The target is a bacterial Ada DNA repair metal-binding domain-containing protein, possibly just one domain of it.

Target sequence: MPIRHIAYEDAEIRSKIRTAEICFAGNRKLKIYGKLSCRSGKRMLRQNRVFFASEKQALLCEYRPCGHCMRAEFVKWKNTEIQQM

Starting nanobody, numbered sequentially along the chain: QVQLVESGGGLVQPGGSLRLSCAASGFTFEDYKMNWYRQVPGQGLEWVTSIGLAGTLKYADSVKGRFTVSRDNPKSTVSLQMNSLKPEDTGVYYCMALSHIGGPTTHWGQGTQVTVSS

This is the structural model for those sequences.
């Protein structure tokens, strides 16, 4: 299960990042995931922020890659998610 | 060898019901979003419904309230219950598996015919 930011102290989150227990962040409302360094991701509300150990975990939770910090992955995702309107 | 096999199509009168099934093999079924598409005579390929890896359900407006998609991961099957069928639902129904894990991958079945006619 993804880690919710609001469930942990910032020091705990920093420790999990340091030990590679967390490698990606996501917005639970928009269902978008991205790199921890993403500037757009740093603007999201804490209540919406979740963390993932891997890209696979994020994809299994039905999150899509961020169109800013993961543009190549987003383009591939968009091109294969055709016509589901 | 990857395989998707649809079954359950047939001839039915308007207002009737059919249940389609799609049996999958040769890939890790639970890593795939499962989809139903249809080829309606005189029209292009039309998306019908999807069921996601986490169970998220989506339906085309034309089938909402009449069709129900489900999946059984242990049995590697996806099913489509079609109720209140209309002549415009006539077409070839395809099962399609999609995964983005490790890069985008799609697999298509060969289709099953659904005919709704008096």
């Amino acid at each position: 299960m993804p880690i919710r930011h609001i469930a942990y102290e910032d020091a705990e989150i920093r420790s999990k990042i340091r030990t590679a227990e967390i490698c990606f962040a996501g917005n639970r409302k928009l269902k978008i995931y991205g790199k921890l360094s993403c500037r757009s991701g740093k603007r999201m509300l804490r209540q919406n922020r979740v963390f993932f150990a891997s890209e696979k975990q994020a994809l299994l939770c039905e999150y899509r890659p961020c169109g800013h910090c993961m543009r190549a992955e987003f383009v591939k995702w968009k091109n294969t998610e055709i016509q589901q309107m | 060898q990857v395989q998707l096999v649809e079954s359950g199509g047939g001839l039915v009168q308007p207002g009737g019901s059919l249940r389609l099934s799609c049996a999958a093999s040769g890939f890790t079924f639970e890593d795939y979003k499962m989809n139903w598409y249809r080829q309606v005579p005189g029209q292009g390929l039309e998306w019908v419904t999807s069921i996601g890896l986490a169970g998220t359900l989506k339906y085309a407006d034309s089938v909402k309230g009449r069709f129900t998609v489900s999946r059984d991961n242990p049995k590697s099957t996806v099913s489509l219950q079609m109720n209140s069928l209309k002549p415009e639902d006539t077409g070839v129904y395809y099962c399609m598996a999609l995964s983005h894990i490790g890069g985008p991958t799609t697999h298509w079945g060969q289709g099953t015919q659904v005919t709704v006619s008096s």

All structures and binding outcomes here are computed predictions, with no affinity measurements behind them.

## Step 1: Position 52

What does lysine in place of the binder's Gly52, in CDR2, do?

Prediction: The change is disfavored by the calculation. Gly52 only grazes target Glu62, and the lysine variant cannot be placed reliably. Opposite charges might attract, but there may be no room for a long side chain.

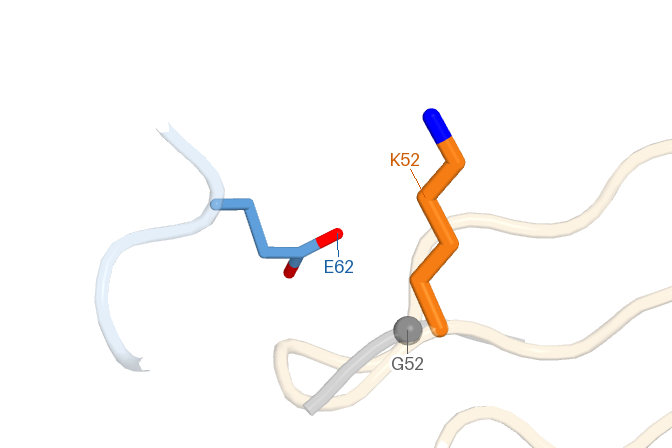
Lysine in place of Gly52 near Glu62, with the old side chain gray, the new one orange and target residues blue. The close-ups each come from a single predicted structure, whose polar contacts are dashed; the description keeps to bonds found in a majority of the models.

## Step 2: Position 53

How does arginine in place of the binder's Leu53, also in CDR2, fare?

Prediction: Predicted affinity falls. Leu53 rests against target Leu60, while the arginine variant has no dependable pose. A charged group is probably a poor partner for that nonpolar surface.

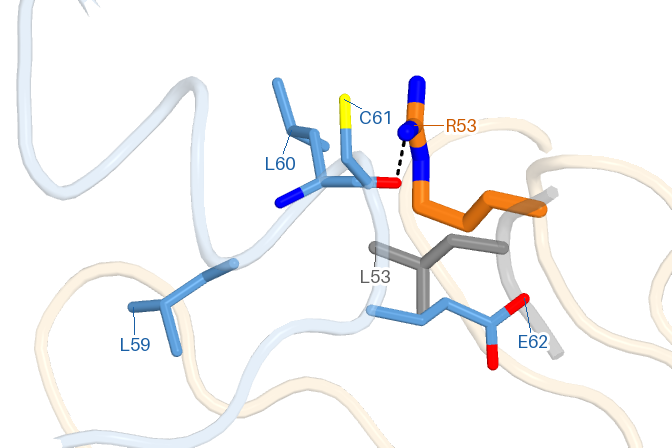
Arginine in place of Leu53, beside target Leu59, Leu60, Cys61 and Glu62.

## Step 3: Position 56

What follows from arginine in place of Thr56 in the binder's CDR2?

Prediction: Predicted binding is reduced. Thr56 hydrogen-bonds to target Glu62 through both backbone and side-chain contacts. With arginine the pose is uncertain, suggesting that a short hydroxyl suits this spot better than a long positive side chain.

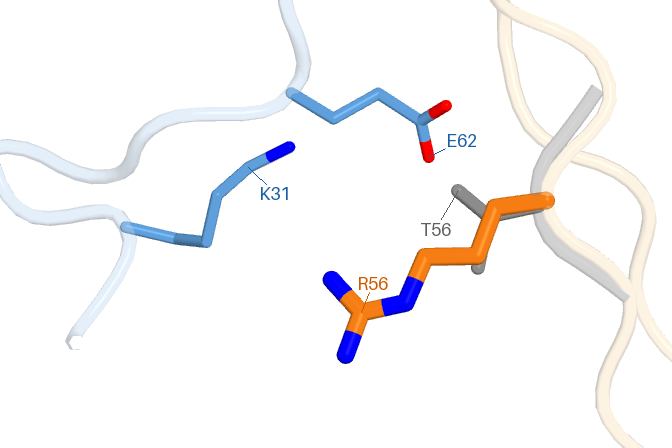
Arginine in place of Thr56, overlaid on the earlier design's pose, with target Lys31 and Glu62.

## Step 4: Positions 53 and 54

Consider methionine in place of the binder's Leu53 and histidine in place of Ala54. What happens?

Prediction: The pair is predicted to destabilize the complex. In the incumbent, the best design so far, Leu53 contacts target Leu60, and Ala54 nestles against Glu62 with a backbone hydrogen bond. No trustworthy pose emerges for the variant. Histidine may crowd the loop, but the two effects cannot be separated.

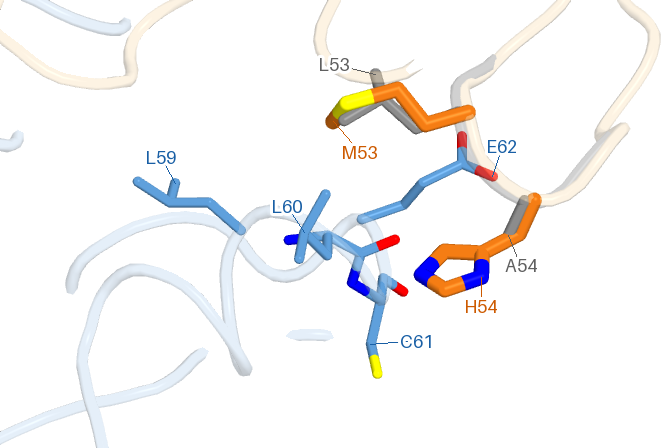
Methionine in place of Leu53 and histidine in place of Ala54, overlaid on the earlier design's pose, with target Leu59 to Glu62.

## Step 5: Positions 54 and 98

What about leucine in place of the binder's Ala54, with phenylalanine in place of Leu98 in CDR3?

Prediction: The calculation disfavors the combination. Ala54 lies against target Glu62 and Leu98 against Thr80, and enlarging both leaves the binding arrangement unresolved. Position 54 may need to stay small, though either change could be responsible.

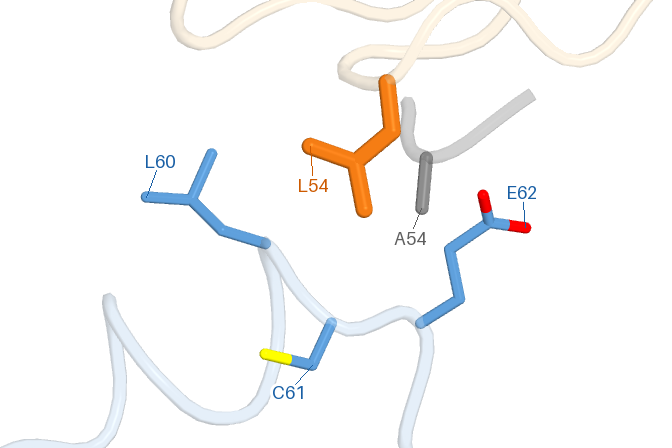
Leucine in place of Ala54, near target Leu60, Cys61 and Glu62.

## Step 6: Position 56

How does the binder respond to methionine in place of Thr56?

Prediction: Its predicted affinity falls. Methionine has no hydroxyl to offer target Glu62, and the model again settles on no reliable pose. Charged and neutral replacements both fare worse, which points to threonine's own hydrogen bonding.

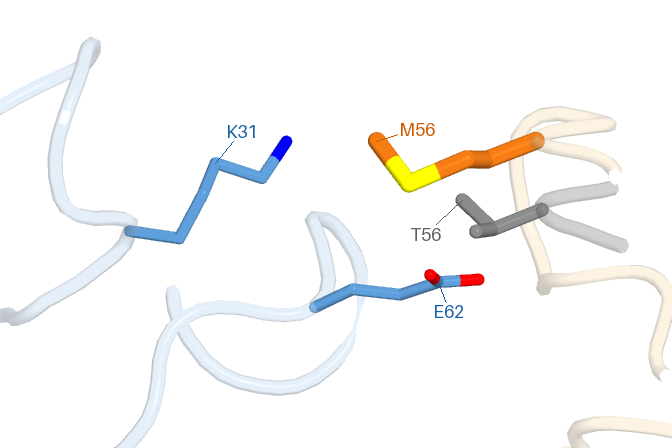
Methionine in place of Thr56, with target Lys31 and Glu62.

## Step 7: Positions 32 and 55

What results from phenylalanine in place of both Tyr32 in the binder's CDR1 and Gly55 in CDR2?

Prediction: Predicted binding is improved, and this design becomes the incumbent. Position 32 has no consistent target contact before or after. Gly55 only brushes target Glu62, whereas Phe55 forms a backbone hydrogen bond with it, and binder Leu53 gains one too. Replacing a flexible glycine may steady the loop, although neither change is tested alone.

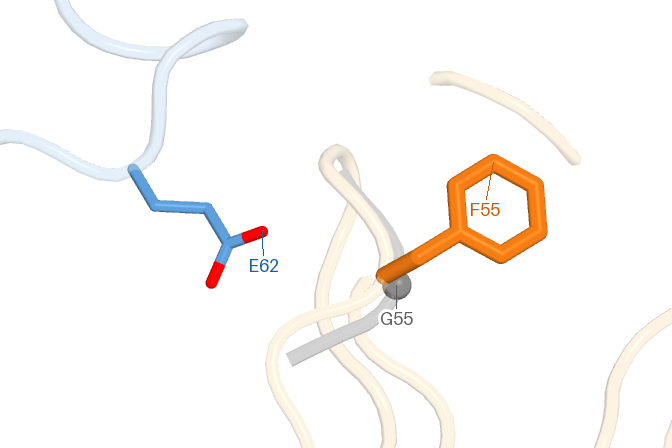
Phenylalanine in place of Gly55, beside target Glu62.

## Step 8: Position 106

What is the effect of alanine in place of Thr106 in the binder's CDR3?

Prediction: The change is predicted to destabilize the complex. Thr106 makes glancing contact with target Thr80, and alanine makes no steady contact. So small a loss hardly explains the result; a branched side chain may help support the loop.

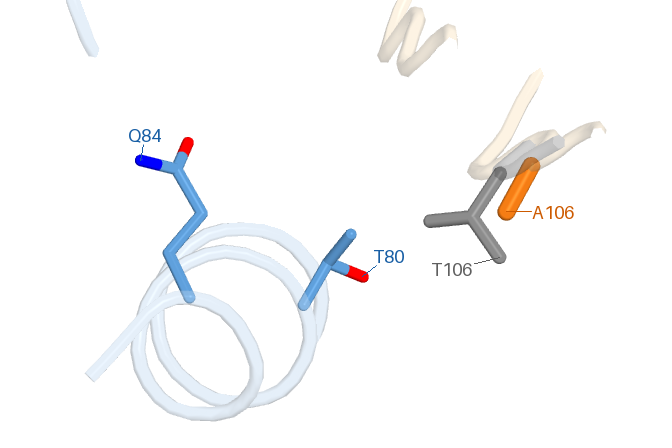
Alanine in place of Thr106, with target Thr80 and Gln84.

## Step 9: Position 52

With Phe32 and Phe55 present, how does lysine in place of the binder's Gly52 fare?

Prediction: Predicted affinity falls sharply. Glycine still just skims target Glu62, and the lysine variant again lacks a credible pose. The revised loop seems no better able to house it.

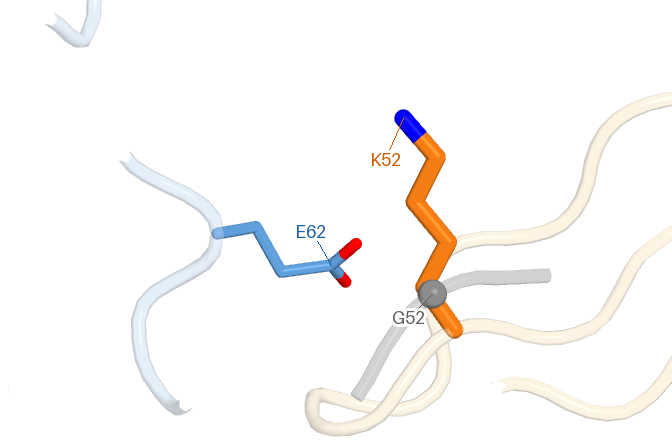
Lysine in place of Gly52, next to target Glu62.

## Step 10: Position 53

What does tyrosine in place of the binder's Leu53 do?

Prediction: Predicted binding is essentially unchanged, so Leu53 stays. Tyrosine retains the contact with target Leu60 and the backbone hydrogen bond to Glu62, and adds packing against Leu59 and Glu62. Elsewhere, binder Trp47 and Leu98 reach target Ile82, and Trp47 meets Gln84, while Tyr37 and Leu98 lose hold of Gln84. These gains and losses may cancel.

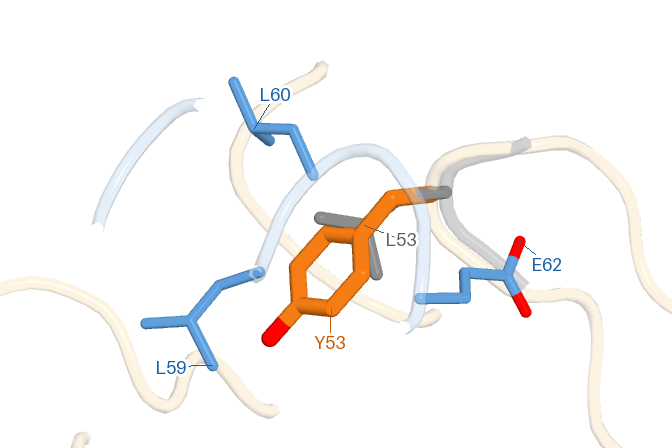
Tyrosine in place of Leu53, with target Leu59, Leu60 and Glu62.

## Step 11: Position 31

How does tyrosine in place of Asp31 in the binder's CDR1 affect the complex?

Prediction: It is predicted to stabilize the complex and is carried forward. Aspartate scarcely reaches target Lys56 and Leu60. Tyrosine lies against both and hydrogen-bonds to Lys56, so its greater reach probably helps. Binder Leu45 also picks up target Met85, while Leu53 loses its backbone bond to Glu62.

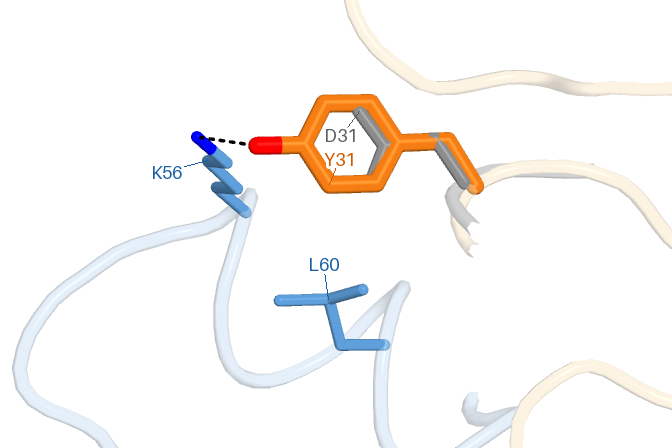
Tyrosine in place of Asp31, with target Lys56 and Leu60.

## Step 12: Position 53

What happens with proline in place of the binder's Leu53?

Prediction: Predicted affinity rises substantially, giving a new incumbent. Leucine contacts target Leu60, whereas proline fits against both Leu60 and Glu62. Neighboring Ala54 gains contact with target Cys61, though the binder's Leu45 leaves Met85. Proline restricts the backbone and may hold CDR2 in a shape that matches this surface.

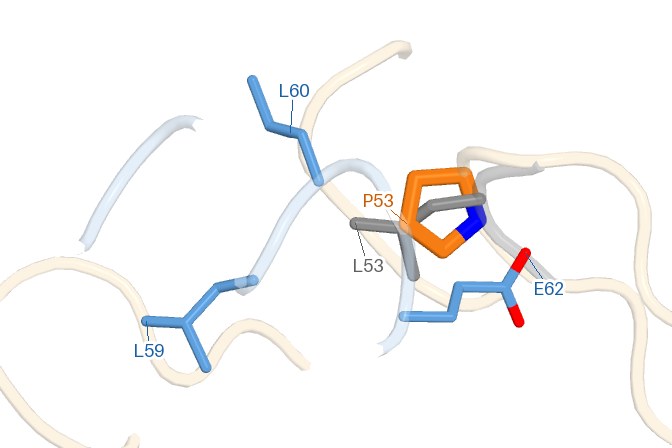
Proline in place of Leu53, with target Leu59, Leu60 and Glu62.

## Step 13: Position 96

What comes of asparagine in place of Met96 in the binder's CDR3?

Prediction: The calculation shows no real preference, and Met96 remains. Both residues have only marginal contact with target Gln84, which may be why polarity matters little here.

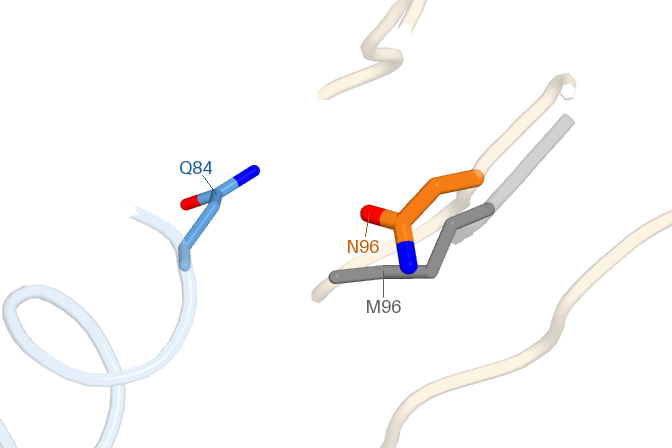
Asparagine in place of Met96, near target Gln84.

## Step 14: Position 55

How does leucine in place of the binder's Phe55 compare?

Prediction: Predicted affinity holds about level, and the incumbent keeps Phe55. Both residues make the backbone hydrogen bond to target Glu62, so the aromatic ring appears dispensable.

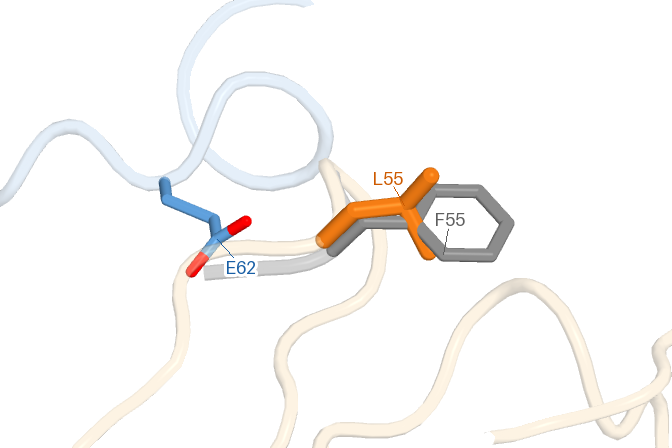
Leucine in place of Phe55, beside target Glu62.

## Step 15: Positions 31 and 35

Take glutamate in place of the binder's Tyr31 and serine in place of Asn35, both in CDR1. What results?

Prediction: Predicted binding is about the same, and neither change is kept. Glutamate trades tyrosine's hydrogen bond and packing at target Lys56 for a salt bridge, and still contacts Leu60. Position 35 only grazes target Gln84 either way. Glutamate is longer than the original aspartate, consistent with reach mattering at position 31.

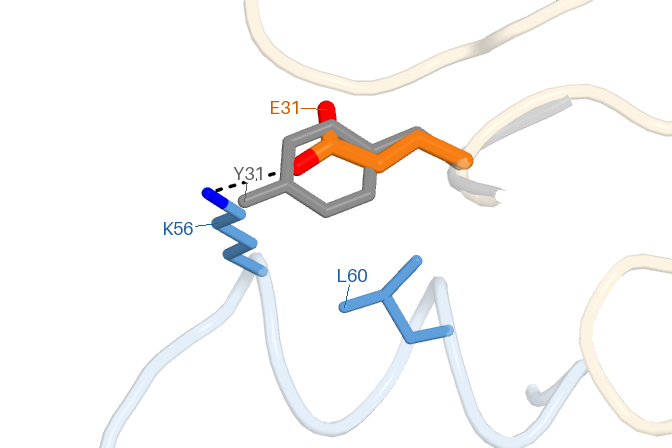
Glutamate in place of Tyr31, with target Lys56 and Leu60.

## Step 16: Positions 53 and 56

What follows from leucine in place of the binder's Pro53, together with glycine in place of Thr56?

Prediction: The pair is strongly disfavored by the calculation. Leucine still contacts target Leu60 and Glu62 and adds a backbone bond to Glu62, but glycine loses both kinds of hydrogen bond that Thr56 makes there. Binder Ala54 also leaves Cys61, and Phe55 loses its bond to Glu62. Steps 3, 6 and 12 suggest that both changes contribute.

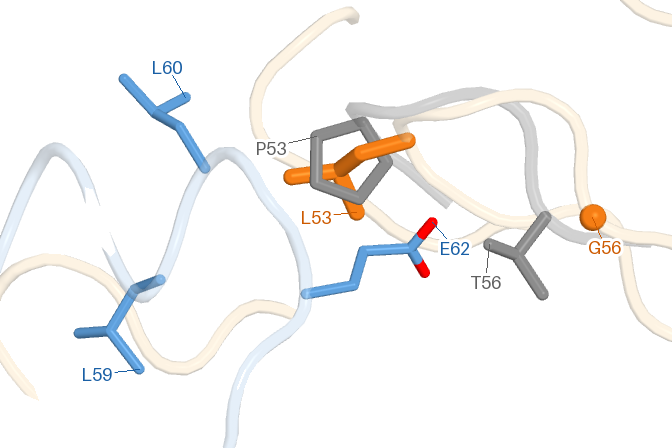
Leucine in place of Pro53 and glycine in place of Thr56, with target Leu59, Leu60 and Glu62.

## Step 17: Position 106

What does isoleucine in place of the binder's Thr106 do?

Prediction: Predicted affinity hardly moves, so Thr106 stays. In this incumbent threonine has no steady target contact, while isoleucine rests on target Thr80 without evident benefit. Both are branched, unlike alanine, which fits a role in supporting the loop.

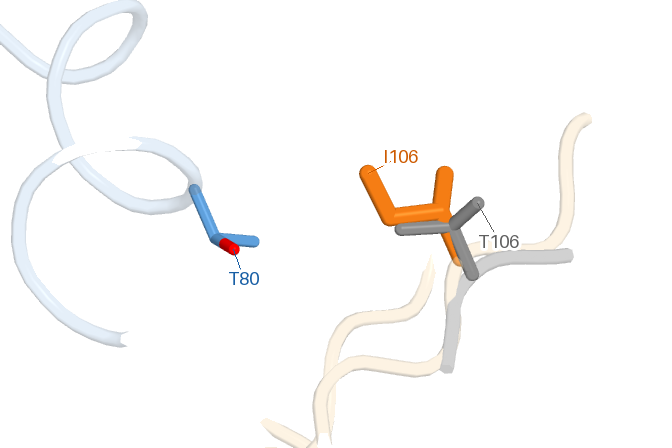
Isoleucine in place of Thr106, beside target Thr80.

## Step 18: Position 52

How does glutamate in place of the binder's Gly52 fare?

Prediction: Predicted binding is greatly reduced. Where glycine barely meets target Glu62, glutamate presses a like charge against it. Binder Pro53 loses contact with Glu62, and Ala54 loses both its backbone bond there and its contact with Cys61. A new contact between binder Pro104 and target Lys76 does not compensate. Repulsion probably contributes, but lysine is also disfavored, so crowding is the likelier common cause.

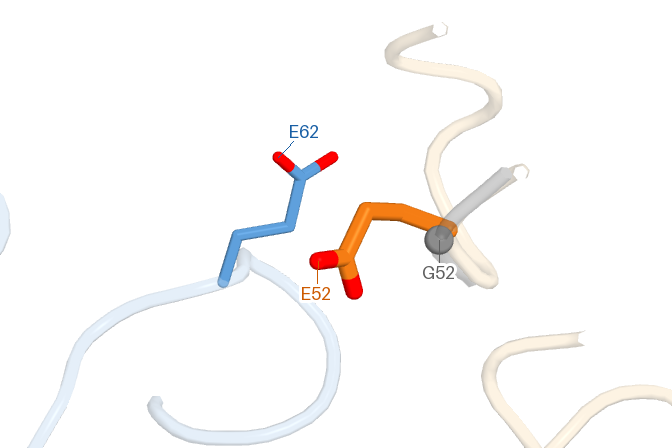
Glutamate in place of Gly52, next to target Glu62.

## Step 19: Positions 100 and 104

What results from tyrosine in place of His100 and valine in place of Pro104, both in the binder's CDR3?

Prediction: The calculation favors the pair, and both changes are kept. Like histidine, tyrosine lies against target Leu59, Trp77, Thr80 and Glu81 and hydrogen-bonds to Glu81. Proline packs against Thr80, whereas valine only brushes it and Lys76. Binder Ser50 gains a hydrogen bond to target Gln84. The larger ring may fill its site better, but the contacts do not settle which change helps.

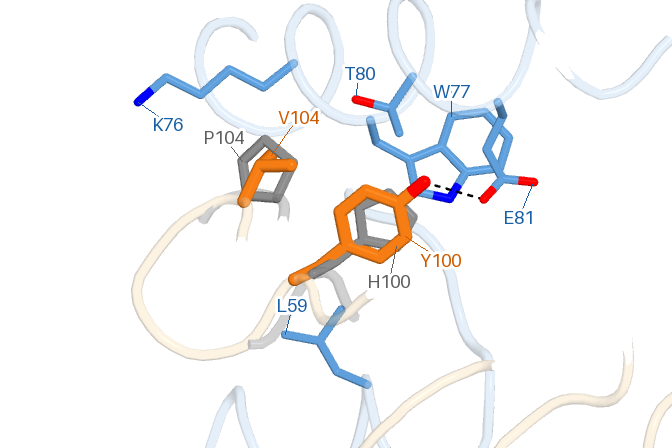
Tyrosine in place of His100 and valine in place of Pro104, with target Leu59, Lys76, Trp77, Thr80 and Glu81.

## What this target wants

The best design comes from step 19 and carries Tyr31, Phe32, Pro53, Phe55, Tyr100 and Val104. Its interface is modelled with confidence, and its predicted binding is much improved over the start.

Final sequence: QVQLVESGGGLVQPGGSLRLSCAASGFTFEYFKMNWYRQVPGQGLEWVTSIGPAFTLKYADSVKGRFTVSRDNPKSTVSLQMNSLKPEDTGVYYCMALSYIGGVTTHWGQGTQVTVSS

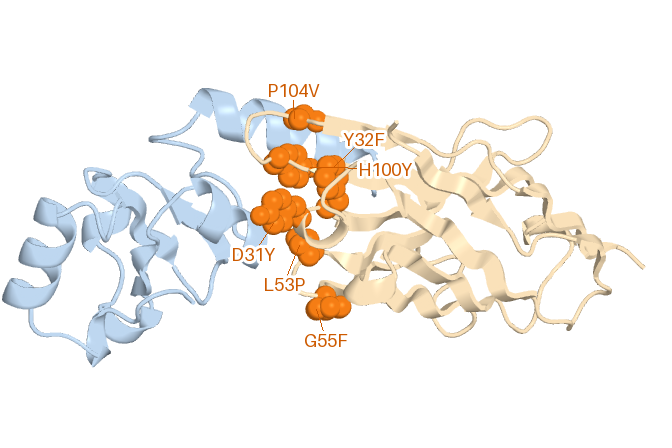
The final complex, with the target pale blue, the binder pale orange and side chains that differ from the start as orange spheres.

The predictions favor a CDR2 closely fitted around the target's Glu62 loop: glycine at binder position 52, proline at 53, a small alanine at 54 and threonine at 56. Positions 54 to 56 make backbone hydrogen bonds with Glu62, and either phenylalanine or leucine serves at 55.

On the helix bearing target Lys56, Leu59 and Leu60, they favor a residue at binder position 31 long enough to reach both Lys56 and Leu60, such as tyrosine or apparently glutamate. Binder Ile101 adds nonpolar packing. At target Trp77, Thr80 and Glu81, the preferred design has a hydrogen-bonding aromatic at 100, tested only together with Val104, and leucine at 98. Binder Lys33 forms a salt bridge with Glu81 and joins Asn35 and Ser50 in hydrogen-bonding to Gln84, where Trp47 also packs. Ile101, Lys33, Ser50 and Trp47 are never varied, so their importance is inferred from contacts alone.

The calculations argue against long side chains of either charge at 52, arginine at 53, loss of threonine at 56, alanine at 106 and possibly bulk at 54. Positive charge placed near Glu62 is disfavored each time it is tried, and extra contacts alone do not ensure better predicted binding.